# Reading a nanobody interface on a Clostridium peptide modification protein

An arginine stands out from one helix of the CXXX repeat peptide modification system protein from Clostridium, placing a positive charge among the site's hydrophobic side chains. The binder designed against this site was a nanobody (VHH). All structures and outcomes here were computed, so experiments might show different effects on binding.

Target sequence, possibly a single domain: MSIETKILESERDEVQMLFERLASLNALAATLSDARLEIDEQNWFYNKLINDLTETRKKFGIWWDRSCEKYKLNLEDRHKYAVDFENKTIVIDNE

Starting nanobody: EVQLVESGGGLVQAGGSLRLSCAASGFTVSTNNMYWYRQAPGKEREWVAAILRIGVKAYADSVKGRFTISRDNSKNTVYLQMNSLKPEDTAVYYCNVFRENKYGNYPDYWGQGTQVTVSS

Co-folded model of the target and the binder:
Amino acid sequence: MSIETKILESERDEVQMLFERLASLNALAATLSDARLEIDEQNWFYNKLINDLTETRKKFGIWWDRSCEKYKLNLEDRHKYAVDFENKTIVIDNE
Amino acid sequence: EVQLVESGGGLVQAGGSLRLSCAASGFTVSTNNMYWYRQAPGKEREWVAAILRIGVKAYADSVKGRFTISRDNSKNTVYLQMNSLKPEDTAVYYCNVFRENKYGNYPDYWGQGTQVTVSS
Repeated sequence: MSIETKILESERDEVQMLFERLASLNALAATLSDARLEIDEQNWFYNKLINDLTETRKKFGIWWDRSCEKYKLNLEDRHKYAVDFENKTIVIDNE
Repeated sequence: EVQLVESGGGLVQAGGSLRLSCAASGFTVSTNNMYWYRQAPGKEREWVAAILRIGVKAYADSVKGRFTISRDNSKNTVYLQMNSLKPEDTAVYYCNVFRENKYGNYPDYWGQGTQVTVSS
């Protein structure tokens, strides 16, 4: 770990909620295959799901953009950053 | 490394058609949910179409019946067939994959996009 950056508890709470919502929505989108739903009902469901996912992804991206600026982290490396929720730190794995 | 390269955009008259391509590398398109988004000047990026790993296709209401998403797994490529184009479809179109990476994050993997301009 070449970078470990302490963040505020409120920042950790926000990103943890966003992360857990992303994981749940992605798992739902990846695993549903029930063809017994009518086509209109299936389209409505996936439209709602993907729109919710899109909104959550936008908020997650804004959190990372804001945090990279605040803590002077390289935005081009943000795909390598993670939040250690227990220790309230941003970490980078260069391995 | 995940890479997405969009192509096939251009200038087209209203009512015309374009086919966008998204060549993917660093992951397998058939085992991931794949998305098309677009961003018009002065507007937020919006979802257009999705093809889920399970094969389900979904579309935003504004493009339903006019756009068709598909994939060719042998070429690791996703397509967006756009018919009956309207000036309102003018935007930069982005291909996207949504997946957790090995670091436990959901990175924003976007291509540079391909410009679609629909003249009236």

Numbering is sequential along each chain and follows no antibody scheme. Each step edited the nanobody and was compared with the incumbent, the best design so far.

The arginine, target R57, initially formed hydrogen bonds with nanobody Y37 and N96. The nanobody's framework and CDR2 covered the stretch from target Y46 to K58. CDR3 reached the helix carrying target F19, L22 and A23, as well as the region around H79, Y81 and D93.

## 1. L52F and F98L

L52F in CDR2 and F98L in CDR3 together left predicted binding about unchanged. The larger F52 added target A29 and I50 to the leucine's contact with Y46. The smaller L98 let go of target L22, and nanobody Y37 lost its hydrogen bond to R57. These changes may have offset each other, and the starting design remained the incumbent.

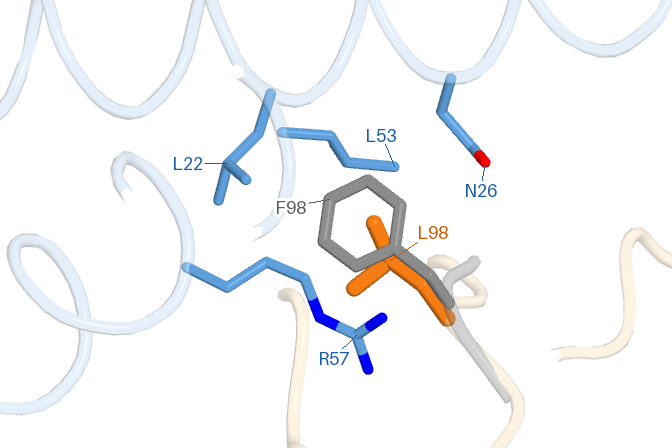
F98L beside target L22, N26, L53 and R57, with the old side chain gray, the new one orange and target residues blue. Here and below, any dashes link polar atoms that lie close in one sampled model; only those that persist from model to model count as bonds in the text.

## 2. Y35L and Y103L

Y35L in CDR1 with Y103L in CDR3 gave a predicted gain, and both were carried forward. L35 only grazed target I50, where the tyrosine had rested. L103 stayed against target K80 and D93, giving up a hydrogen bond to the D93 backbone. Target R57 lost nanobody Y37 as a partner but gained the V97 backbone and a salt bridge with D108, which may have contributed.

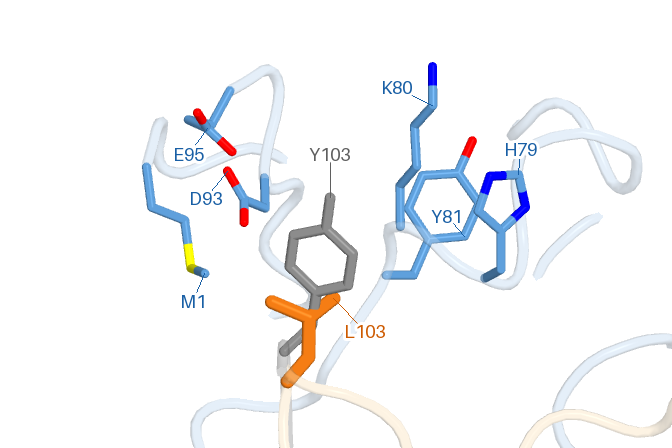
Y103L with target H79, K80, Y81 and D93.

## 3. L35Q and G104I

A large predicted loss followed L35Q in CDR1 and G104I in CDR3. Both original residues had been marginal contacts, G104 just brushing target F19, and the variant could not be placed reliably. Glycine allows backbone turns that isoleucine resists, so CDR3 may have been distorted, although the polar Q35 could also have been responsible.

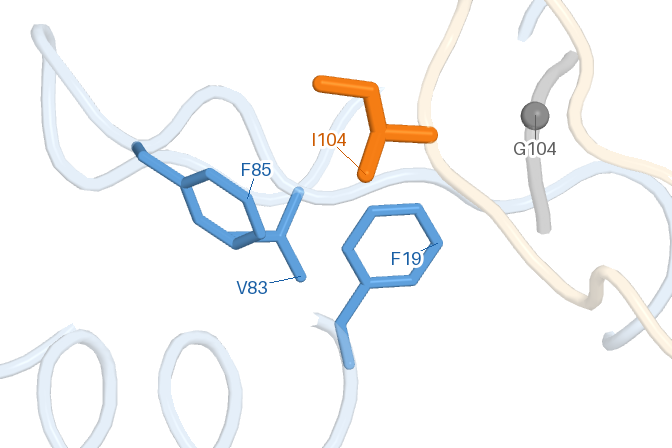
G104I near target F19, V83 and F85.

## 4. L52Y and D108E

Combining L52Y in CDR2 with D108E in CDR3 produced a large predicted loss and no trustworthy complex. L52 had leaned on target Y46, and D108 had paired with R57. Since phenylalanine found room at 52 in step 1, tyrosine's hydroxyl or glutamate's extra length seemed likelier trouble than the ring itself.

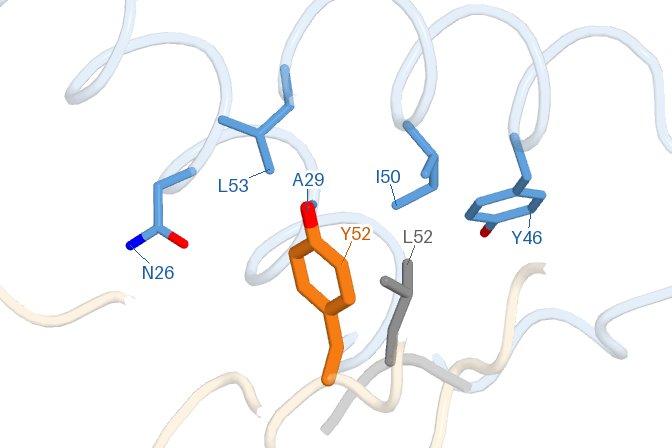
L52Y among target A29, Y46, I50 and L53.

## 5. V56L and N105T

For V56L in CDR2 and N105T in CDR3, the predicted loss was large and the binding position unresolved. V56 had touched target Y46, while N105 had lain against F60 and hydrogen-bonded to the Y81 backbone. Threonine may have been too short to replace that amide, or leucine the wrong shape beside Y46.

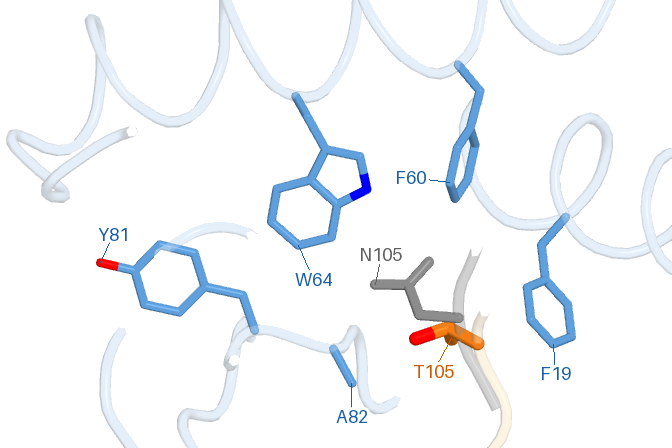
N105T near target F60, W64 and Y81, with the variant laid onto the earlier design's pose.

## 6. Y106L and D108T

The CDR3 edits Y106L and D108T also brought a large predicted loss, with no dependable placement. Y106 had spanned target F19, L22, A23 and N26, a broad patch for leucine to cover. Threonine removed the charge through which D108 had paired with target R57. Either could have mattered.

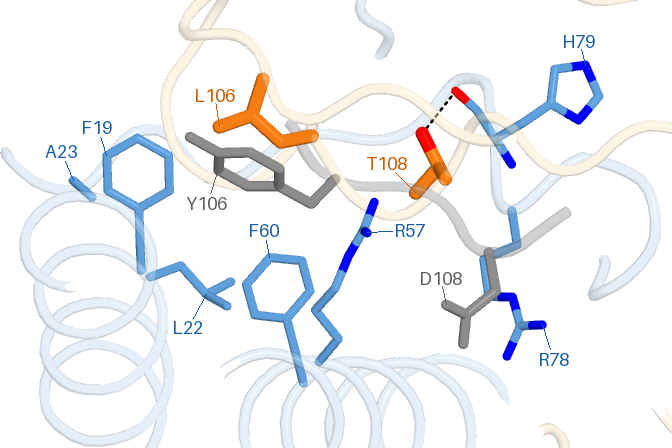
Y106L and D108T with target F19, L22, A23 and R57.

## 7. F98Y and Y106S

Pairing F98Y with Y106S in CDR3 led to a large predicted loss. No credible complex emerged, so only the old contacts offered clues. F98 had sat among target L22, N26, L53 and R57, where an added hydroxyl might have fitted poorly. Serine at 106 offered little surface for target F19 and its neighbors.

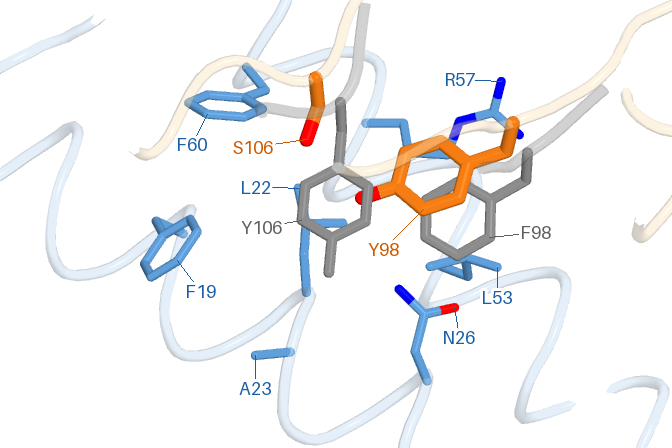
F98Y and Y106S beside target F19, L22, N26, L53 and R57.

## 8. A58R and N96S

A58R in CDR2 and N96S in CDR3 resulted in a predicted loss. Where alanine had only skimmed target Y46 and I50, arginine pressed against both and hydrogen-bonded to the D40 backbone. S96 preserved the hydrogen bond to target R57. The contacts did not explain the loss, and the incumbent stayed.

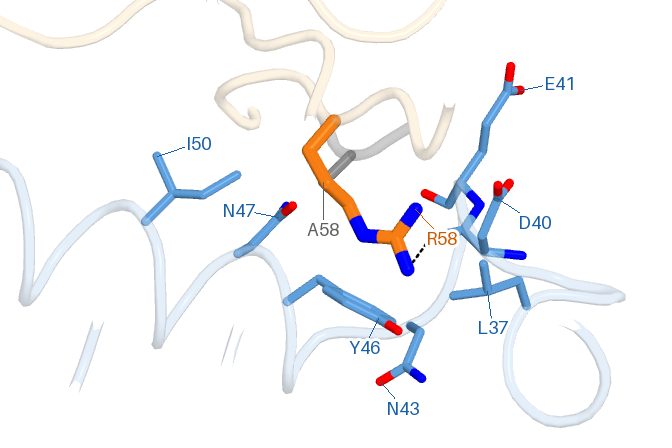
A58R with target D40, Y46 and I50.

## 9. L52I and V97A

Two conservative edits, L52I in CDR2 and V97A in CDR3, caused a large predicted loss and left the pose uncertain. Isoleucine branches closer to the backbone than leucine, which may have spoiled the fit against target Y46. V97 had bonded to target R57 through its backbone, so any harm from alanine was probably indirect.

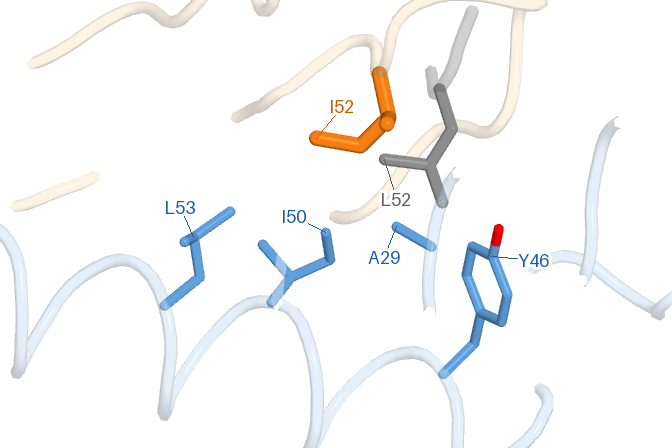
L52I beside target A29, Y46, I50 and L53.

## 10. L52F and L103M

L52F in CDR2, this time with L103M in CDR3, gave a predicted loss. F52 again reached target A29, Y46 and I50. M103 kept target D93 but exchanged K80 for M1 and A82. The neutral result in step 1 cast some suspicion on the flexible methionine, though the partner edit and background both differed.

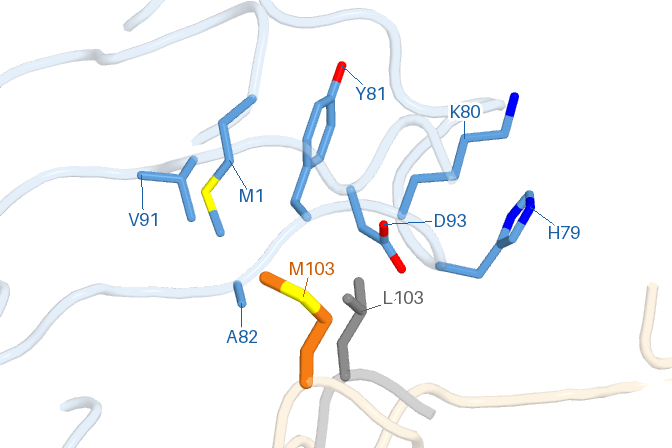
L103M with target M1, K80, A82 and D93.

## 11. Y106Q and Y109W

The outcome of Y106Q and Y109W, both in CDR3, was a predicted loss. Q106 left the target's F19 patch for A82 and a hydrogen bond to the H79 backbone, while W109 remained peripheral. Nanobody P107 gained contacts, but N101 and N105 lost their hydrogen bonds to the target backbone. Without the ring at 106, the loop appeared to settle less favorably.

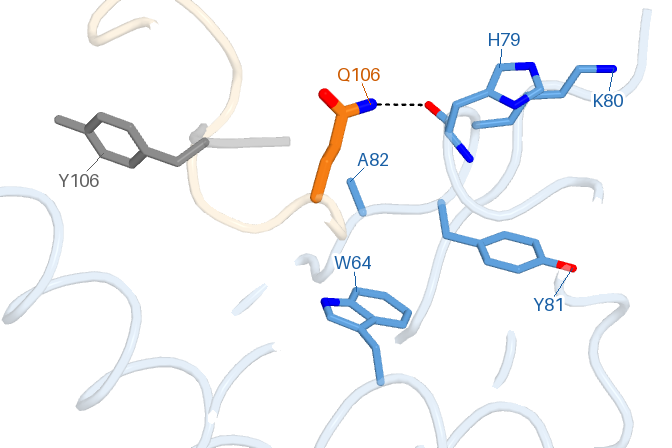
Y106Q near target H79, Y81 and A82, with the old binder laid onto the new pose.

## 12. V97D and N105V

With V97D and N105V in CDR3 came a large predicted loss. D97 kept the backbone bond to target R57. V105 touched target F19, F60 and W64 but lost the hydrogen bond to Y81. Nanobody N101 also released target H79, and Y106 slipped off F19. Extra hydrophobic contact apparently could not replace these anchors, though the new charge at 97 may have hurt too.

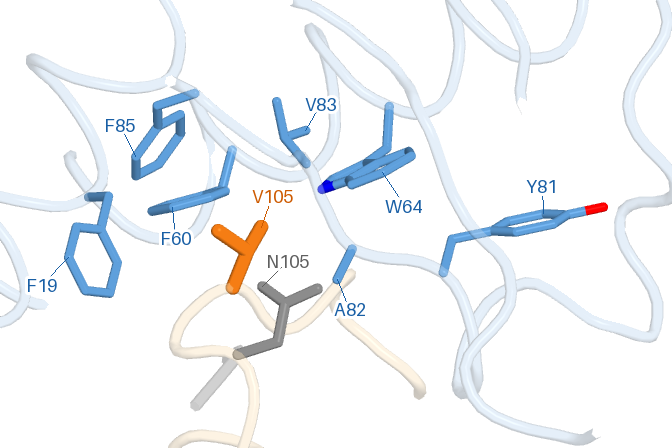
N105V among target F19, F60, W64 and Y81.

## 13. V56I and P107V

V56I in CDR2 and P107V in CDR3 delivered a large predicted gain, and both entered the incumbent. I56 held target Y46 with a slightly larger side chain. V107 settled against target H79, where proline had made no lasting contact. Nanobody N101 added a hydrogen bond to the target's Y81 backbone, and K102 reached D93. Removing proline's constraint may have helped CDR3 seat itself, but neither edit was tested alone.

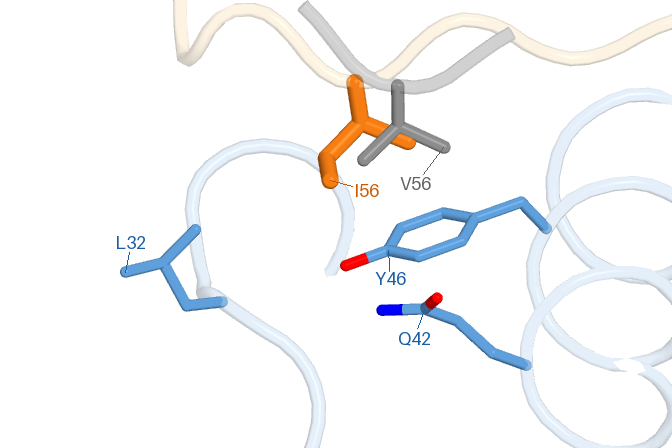
V56I with target L32, Q42 and Y46.

## 14. A58V and F98N

A58V in CDR2 with F98N in CDR3 yielded a predicted gain, and both were kept. V58 extended alanine's contact with target Y46 to I50, a suitably nonpolar neighbor. N98 gave up target L22 but stayed against R57. In the framework, W47 gained target T54 and a hydrogen bond to N51, while Y37 lost its bonds to T54 and R57. A snugger fit along this helix may have outweighed those losses.

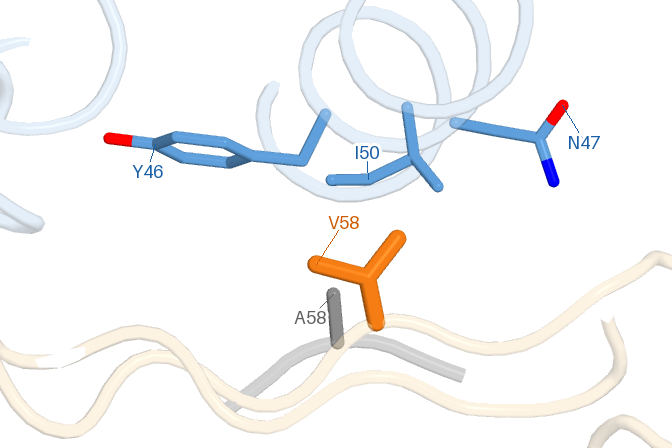
A58V beside target Y46, N47 and I50.

## 15. N101T and L103A

Shortening two CDR3 residues, through N101T and L103A, gave a large predicted loss. N101 had hydrogen-bonded to the backbone of both target H79 and Y81, and threonine kept only the H79 bond. L103 had by then nestled against target A82, V91, I92 and D93, whereas alanine met only K80. Both edits plausibly loosened the loop's hold.

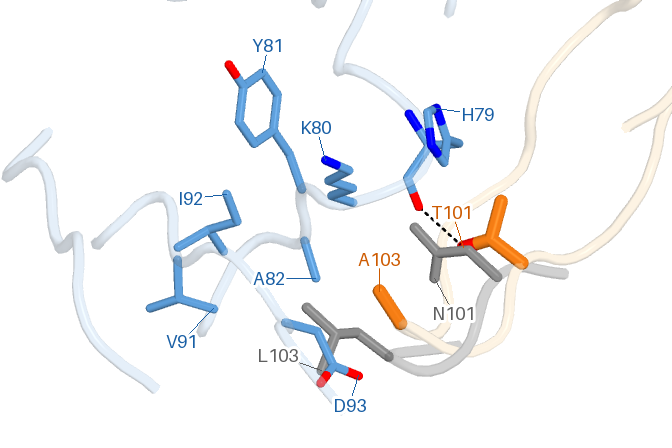
L103A and N101T with target H79, Y81, A82, V91 and D93.

## 16. L103T and Y106S

L103T and Y106S in CDR3 made for a large predicted loss. The smaller, polar T103 kept only faint contact with target A82 and D93. S106 left target F19, L22 and A23 for F60 and a backbone bond to R78, and nanobody N101 lost its bond to Y81. Uncovering two hydrophobic patches was a likely cause.

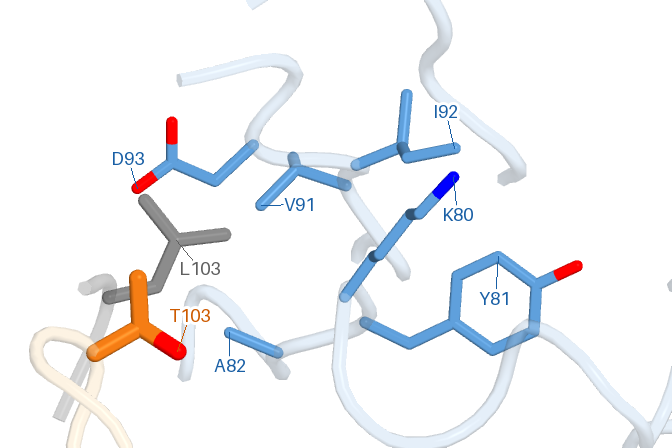
L103T near target A82, V91, I92 and D93.

## The best design

The step 14 design was the best overall, with a confidently modelled interface and a large predicted gain over the start. It carried Y35L, V56I, A58V, F98N, Y103L and P107V.

Final nanobody: EVQLVESGGGLVQAGGSLRLSCAASGFTVSTNNMLWYRQAPGKEREWVAAILRIGIKVYADSVKGRFTISRDNSKNTVYLQMNSLKPEDTAVYYCNVNRENKLGNYVDYWGQGTQVTVSS

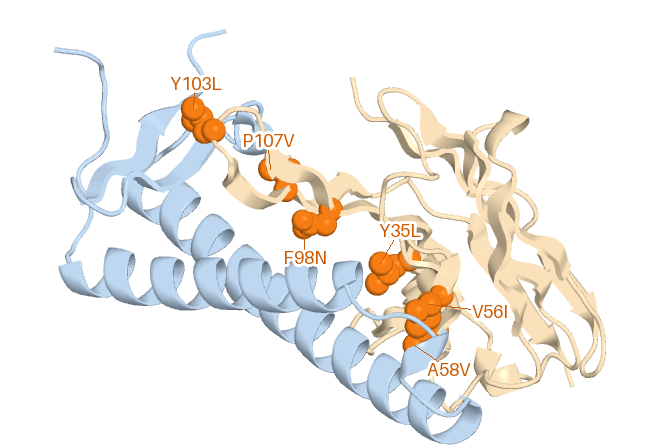
The final complex, with the target pale blue, the nanobody pale orange and side chains that differ from the start as orange spheres.

## What this target wants

Because edits came in pairs, preferences at single positions remain inferences. Around target Y46 and I50, the predictions favored medium aliphatic side chains at nanobody L52, I56 and V58. Framework W47 lay along the same helix, and E44 paired with target K58. Target R57 did not require an aromatic neighbor at nanobody position 98.

In CDR3, the predictions favored a tyrosine at 106 over target F19, L22 and A23, a leucine at 103 against A82, V91 and I92, and a valine at 107 beside H79. They also favored asparagines at 101 and 105, whose amides suit the target backbone at H79 and Y81.

The predictions argued against shrinking nanobody 103 or 106 and against replacing those two asparagines. Variants that altered V97, G104 or D108 also fared poorly. Extra contacts alone were an unreliable guide, particularly when the CDR3 hydrogen bonds to the target backbone were lost in exchange.